Sequence variants of a minibinder against a Pseudomonadota polyketide cyclase/dehydrase

The target was a polyketide cyclase/dehydrase from Pseudomonadota, or possibly one domain of it: MGRLMNNENVWRKTYTRTVNSNPQAIWQAFVDTANWKDWNPGVKSIDIEGPFTTGTAFTMELPEGEVVRSRLSEVAQEKYFIDETWVDDTRVTVEHRIEVTATGQCTLIYAITTQGPQAQAFGEGISADFPEVMAGLEKYLVEKGVK

The starting design was a 94-residue minibinder: MSKEEVKEIFAELKEKFPKNKELVEELEETLEEAVEEGVDVENLKIYFNALIKHPDSPSLNLALFIKAAKAIKKKYPDSENLKKALELAKEIKK

Folding the sequences together gives this model.
């Protein structure tokens, strides 16, 4: 692979948040891509090209107007999904995982990996709002589920 | 980031980004004022470096710069200079 010969850059970061919700509610919010804009400040819109399953492509419009095309590389219902996006020659993957803590609360884990010429800039930029995204999801679910 | 670092980065950015020179100069001045006021803009450095390195394809790096600047603005909600820097970056991106 030509990237190995070019001393390719790899960048990784993991973000974790314990949330007051349950795996089924979180999963339903993930699958409901039309409403990601209501809790995810990094999303203006999603156009998904099929069911929320492994292999399905989707197009994401960012608030700043950029449009990126991604693919669900792996989907495990109520546990995690991974998407993959190529931005120029840089590969971006984000794992979105739901775990249940020992105290019975859910933990959200967003793990981003970027690989390629702009790995660090893209990784830091794409994931800079992940703490806010996860907090926004919790707020969204609480508001929908609160009385 | 220090005011001197902003000047050094923007000296190079202006050379790589000549089409928007006036807006880039105004952005430089605005960020220097923010730094002088005590705003920590260190997280923006990587986007300046990316813009310098990839000047022919600036759009996504500018979008990510805007996203990072919005996050800094939450820490400094009263900074008029960050607000202005955000608007200048949006104009440059157009």
């Amino acid at each position: 692979m030509g990237r190995l010969m070019n001393n390719e850059n790899v960048w990784r970061k993991t973000y974790t948040r314990t949330v007051n919700s349950n795996p089924q509610a979180i999963w339903q919010a993930f699958v409901d891509t039309a409403n990601w804009k209501d809790w995810n400040p990094g999303v203006k819109s999603i156009d998904i090209e099929g069911p929320f399953t492994t292999g399905t492509a989707f197009t994401m419009e960012l608030p700043e107007g950029e449009v990126v095309r991604s693919r669900l590389s792996e989907v495990a219902q109520e546990k995690y999904f991974i998407d993959e996006t190529w931005v120029d020659d840089t590969r971006v993957t984000v794992e979105h995982r739901i775990e249940v803590t020992a105290t019975g609360q859910c933990t959200l884990i967003y793990a981003i990996t970027t690989q390629g010429p702009q790995a660090q800039a893209f990784g830091e930029g794409i994931s800079a709002d992940f703490p806010e995204v996860m907090a926004g999801l919790e707020k969204y679910l609480v508001e929908k589920g609160v009385k | 980031m220090s005011k001197e670092e902003v000047k050094e980065i923007f000296a190079e950015l202006k050379e790589k980004f000549p089409k928007n020179k006036e807006l880039v100069e105004e952005l430089e001045e605005t960020l220097e004022e923010a730094v002088e006021e005590g705003v920590d803009v260190e997280n923006l450095k990587i986007y300046f470096n990316a813009l310098i390195k990839h000047p022919d394809s600036p759009s996504l790096n500018l979008a990510l710069f805007i996203k990072a600047a919005k996050a800094i603005k939450k820490k400094y909600p009263d900074s008029e200079n960050l607000k202005k820097a955000l608007e200048l970056a949006k104009e440059i991106k157009k």

All structures and binding effects described here came from computation, and none was measured.

Design 1 carried I46N and H54Q. In the starting binder, I46 on helix 3 lay against target Q120 and A121, and H54, in a loop, rested on target Q118. Predicted affinity fell sharply, and the starting design remained the incumbent. No reliable model of the complex emerged. A small polar asparagine may have covered the target helix less well than isoleucine, although the two mutations were not tested apart.

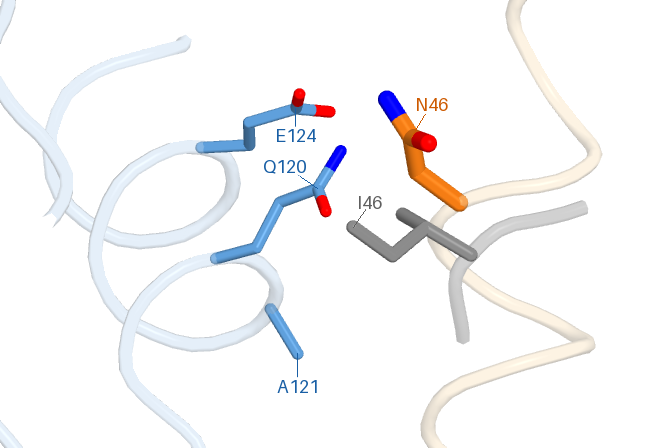
Binder I46N beside target Q120, A121 and E124, with the old side chain in gray, the new one in orange and target residues in blue. Here and below, any dashes link polar atoms that lie close in one sampled model; the text goes by what most predictions agree on, which may be fewer bonds.

Design 2 combined I46M with A63K and I66H on helix 4. Binder I46 contacted target Q120 and A121, A63 grazed target E64 and E66, and I66 lay against target E64. Predicted affinity fell, and the mutations were dropped. The binder could not be placed with confidence. Giving up two branched hydrophobic side chains plausibly cost more than a lysine near the glutamates could return.

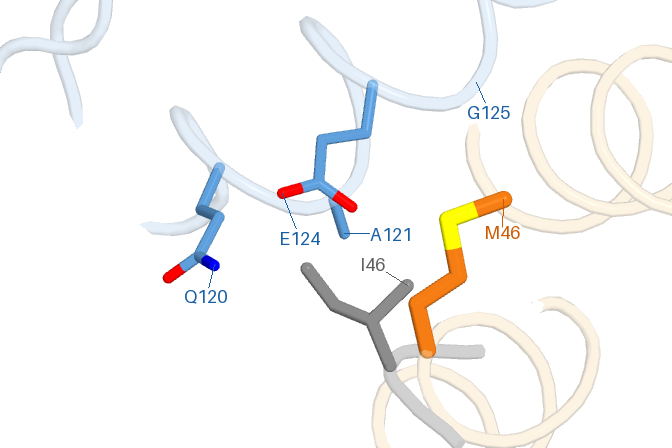
Binder I46M with target Q120, A121, E124 and G125.

Design 3 introduced H54S, N61L and K67R. Binder H54 rested on target Q118, to which N61 on helix 4 was hydrogen-bonded. K67, on the same helix, hydrogen-bonded to the backbone of target G125 and I126 and formed a salt bridge with D129. Predicted affinity rose greatly, making this design the incumbent. S54 only brushed target Q118, L61 packed against target F122, and R67 switched partners, forming a salt bridge with target E64 and a hydrogen bond to the backbone of G42. Covering an aromatic ring with leucine and pairing arginine with glutamate could both have helped, but neither contribution was isolated.

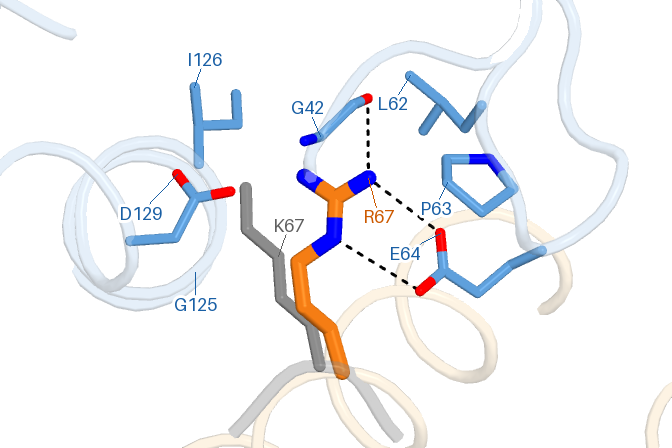
Binder K67R with target G42, L62, P63, E64, G125, I126 and D129.

Design 4 made two mutations on helix 4, S59R and R67F. Binder S59 had hydrogen-bonded to target E66, while R67 engaged target E64 and G42. Predicted affinity rose, and both mutations were carried forward. In a shifted pose, R59 hydrogen-bonded to the backbone of target V67, and F67 settled against target F122, G125 and I126. Binder L62, A63 and K74 gained contacts with target E66, F122 and the A128 backbone, respectively, whereas binder L60 left target E66 and V87, and binder L61 left F122. The nonpolar patch probably suited a phenyl ring, though the gain could also have come from R59 or the wider rearrangement.

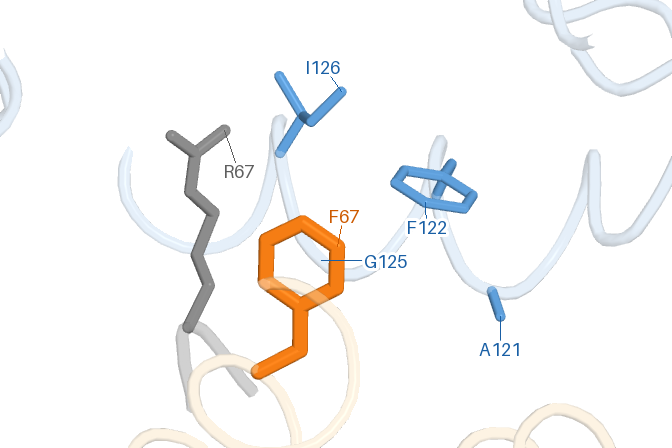
Binder R67F with target A121, F122, G125 and I126.

Design 5 comprised P55Y, I66R and F67I. The binder's loop residue P55 had no consistent target contact, I66 lay against target E64, and F67 covered target F122, G125 and I126. A large fall in predicted affinity left design 4 as the incumbent. The bound arrangement was uncertain. Isoleucine may have been too small to replace the ring, and removing proline may have loosened the loop.

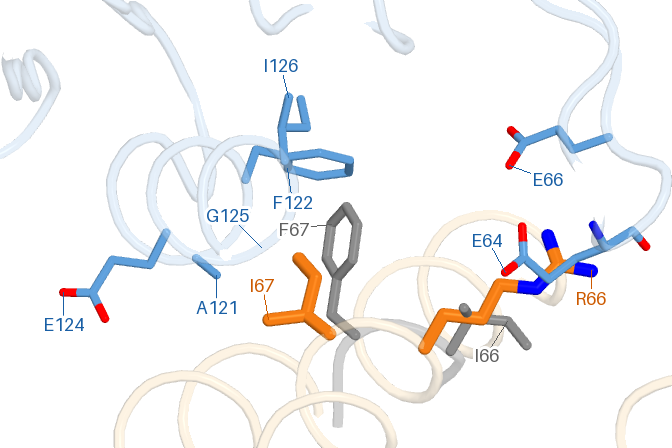
Binder F67I and I66R with target E64, E66, A121, F122, G125 and I126.

Design 6 placed K21P in helix 2, L86K in helix 5 and K94R at the binder's C terminus. None of the original residues made steady contact with the target. Predicted affinity fell steeply, and the incumbent was retained. There was no dependable pose, and interface contacts did not explain the result. Damage to the binder's own fold was a reasonable inference, since proline can disrupt a helix and lysine substitutes poorly for a leucine involved in packing.

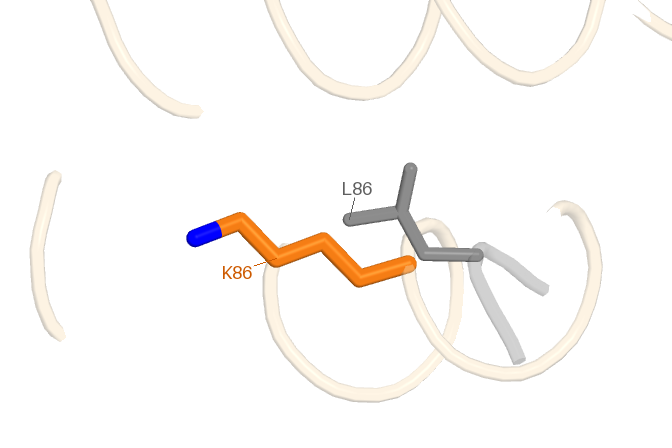
Binder L86K, with no target residue near enough to be drawn.

Design 7 contained K53H, S57R and K70H. Binder K53 on helix 3 grazed target Q118, the loop residue S57 hydrogen-bonded to target D88, and K70 on helix 4 formed a salt bridge with target E64. Predicted affinity fell, so none was kept. H53 still only grazed Q118, R57 formed a salt bridge with D88, and H70 held E64 by a hydrogen bond. Binder A63 lost contact with target F122, as did binder K90 with target E64. The new ion pair apparently did not compensate for the one surrendered and the lost packing.

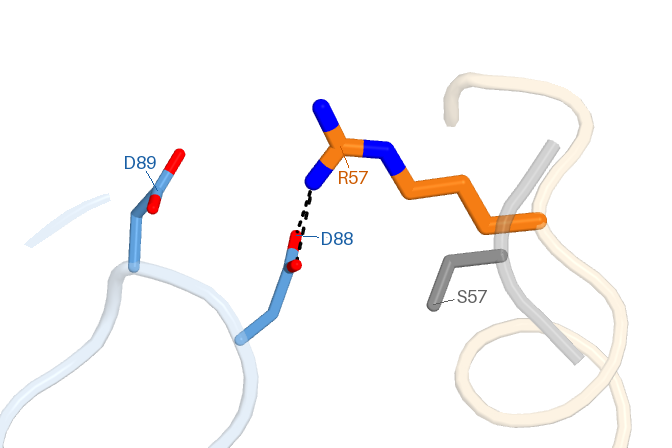
Binder S57R with target D88 and D89.

Design 8 brought together K53R, L64H and F67Y. Binder K53 lightly touched target Q118, L64 on helix 4 skimmed target A121 and F122, and F67 lay on target F122, G125 and I126. Predicted affinity fell far below that of the incumbent, which stood. No trustworthy pose was obtained. Histidine and tyrosine would both have brought polar groups to a largely nonpolar surface, where burial without hydrogen-bond partners may have been costly.

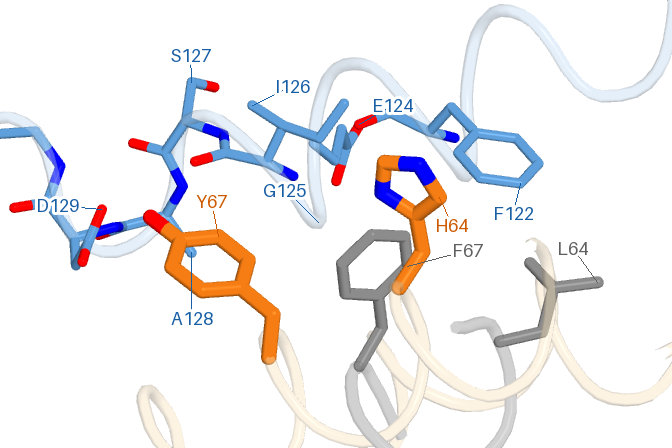
Binder F67Y and L64H with target F122 and E124 through F130.

Design 9 consisted of L60A, L64Q and K90L. On binder helix 4, L60 packed against target F122 and L64 skimmed A121 and F122, while K90 on helix 5 leaned on target E64. The result was a large fall in predicted affinity, and the design was set aside. Its contacts could not be reliably assigned. Shortening one leucine and making the other polar probably removed hydrophobic cover from F122, and K90L also withdrew a positive charge from beside a glutamate.

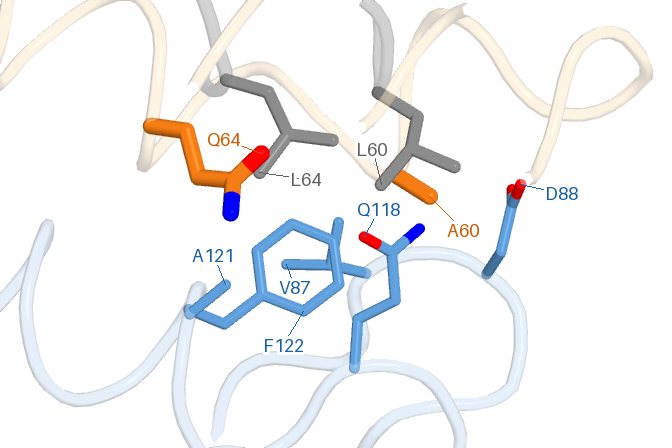
Binder L60A and L64Q with target V87, D88, Q118, A121 and F122.

Design 10 carried S2D, V24I and Y47M. Binder S2, near the N terminus, and V24, on helix 2, lacked consistent target contacts. Y47 on helix 3 lay against target A121 and G125 and hydrogen-bonded to the G125 backbone. Predicted affinity fell markedly, leaving the incumbent unchanged. The complex could not be modelled with confidence. Y47M was the likeliest cause, because methionine offers neither the flat ring nor the hydroxyl, but the other mutations could not be excluded.

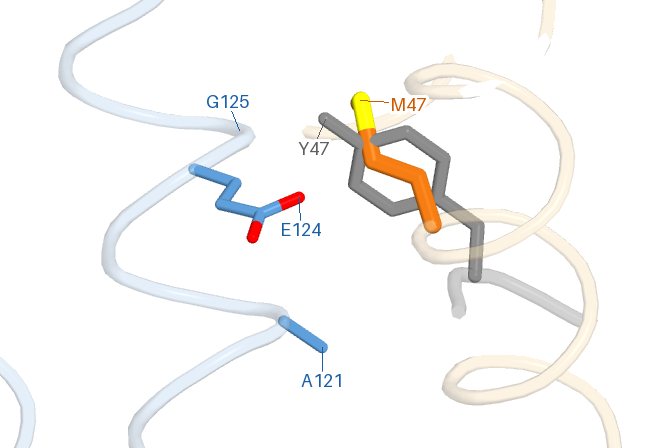
Binder Y47M with target A121, E124 and G125.

Design 11 paired I46F with L62Q. Binder I46 contacted target Q120, A121 and E124, and L62 on binder helix 4 rested on target E66. Predicted affinity fell sharply, and the pair was discarded. F46 met the same target residues as isoleucine had, while Q62 scarcely reached E66. The lost packing at position 62, a poorer fit of the bulky ring at position 46, or both may have been responsible.

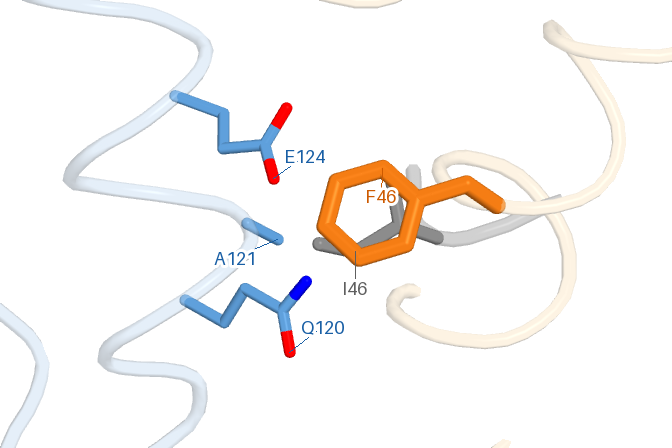
Binder I46F with target Q120, A121 and E124.

Design 12 introduced A50Y on helix 3 and S54N in the following loop. Both original binder residues made only marginal contact, A50 with target Q118 and A121, and S54 with Q118. The incumbent was kept after a steep fall in predicted affinity. No convincing pose was found. Alanine's light contact may have reflected a narrow gap that could not accommodate tyrosine.

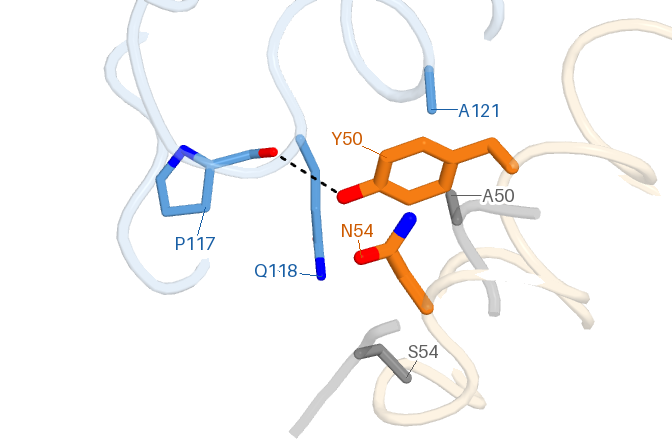
Binder A50Y and S54N with target P117, Q118 and A121.

Design 13 combined I46Y and K90H. Binder I46 lay against target Q120, A121 and E124, and K90 against target E64. Predicted affinity fell greatly, and neither mutation was retained. Y46 and H90 kept those partners, but binder I66 lost contact with target E64. So small a change in contacts did not readily explain the fall, although together with design 11 it suggested that aromatic rings fitted poorly at position 46.

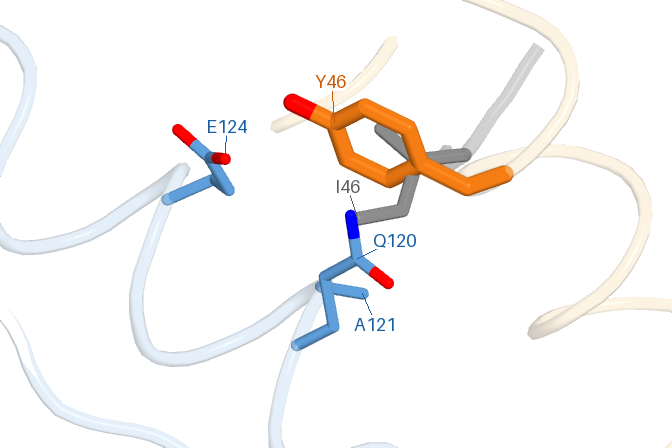
Binder I46Y with target Q120, A121 and E124.

Design 14 made the helix 4 mutations L62R and L64M. Binder L62 rested on target E66, and L64 skimmed target A121 and F122. Predicted affinity rose, and this design replaced design 4 as the incumbent. R62 preserved the packing against E66 while adding a salt bridge to it and a hydrogen bond to the backbone of target E64. M64 made fuller contact with A121 and F122. Binder R59 also gained a salt bridge with E66 and contact with target V87. Arginine likely complemented the acidic surface, and flexible methionine seemed to reach farther than leucine while remaining nonpolar, but their effects were not separated.

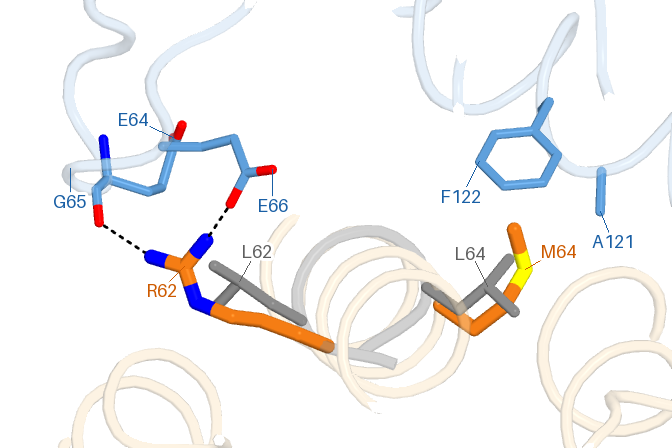
Binder L62R and L64M with target E64, G65, E66, A121 and F122.

Design 15 contained A50L and R62A. In the incumbent, binder A50 sat against target Q118, and R62 engaged target E66 and the E64 backbone. Predicted affinity fell by a wide margin, and the mutations were dropped. The binder adopted a different pose, with L50 on target F122, G125 and I126 and no steady target contact for A62. Loss of the arginine's interactions and added bulk at position 50 may each have disfavored the earlier arrangement.

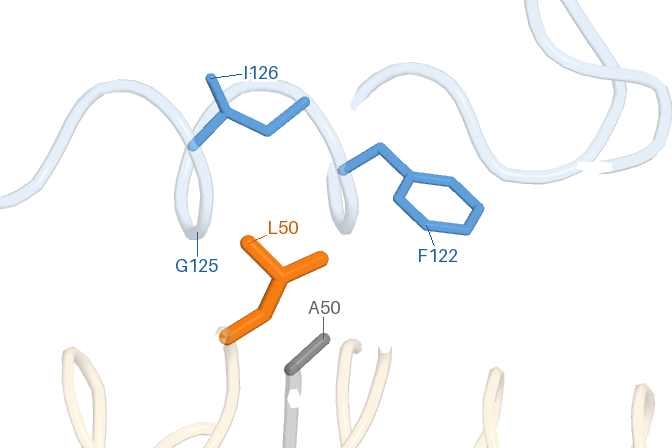
Binder A50L with target F122, G125 and I126.

Design 14 was the best overall, with predicted affinity far above that of the starting design and a confidently modelled interface. It differed from the start by H54S, S59R, N61L, L62R, L64M and K67F.

Its sequence was: MSKEEVKEIFAELKEKFPKNKELVEELEETLEEAVEEGVDVENLKIYFNALIKSPDSPRLLRAMFIFAAKAIKKKYPDSENLKKALELAKEIKK

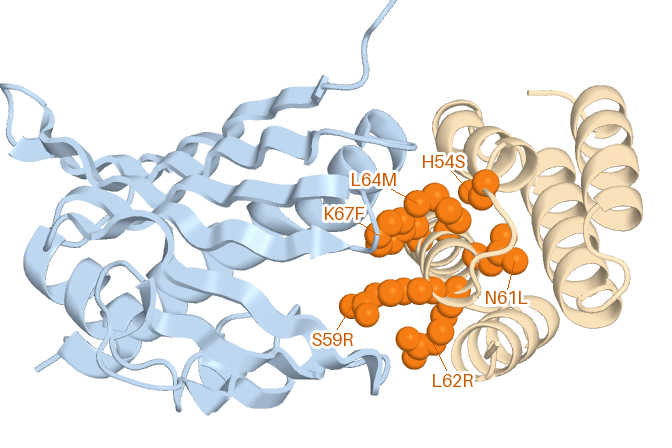
The whole final complex, with the target in pale blue, the binder in pale orange and side chains that differ from the start as orange spheres.

The predictions favored a binder that covered the target helix around A121, F122, G125 and I126 with nonpolar side chains, here L60, M64 and F67. Beside these, they favored a branched aliphatic residue at binder position 46 and a tyrosine at 47 able to hydrogen-bond to the target backbone. The acidic target residues E64 and E66 were best matched by long, positively charged side chains at binder positions 59, 62 and 70, supported by packing from I66 and K90. Binder S57 and K74 added hydrogen bonds to target D88 and the A128 backbone. Because mutations were always made in groups, the features to avoid remained inferences: polar groups at binder positions 64 and 67 where they faced the nonpolar patch, smaller side chains at 60 and 67, bulk at 50, replacement of I46 or Y47, loss of the charge at 62 or 70, and mutations likely to disturb the binder's helices, even away from the interface.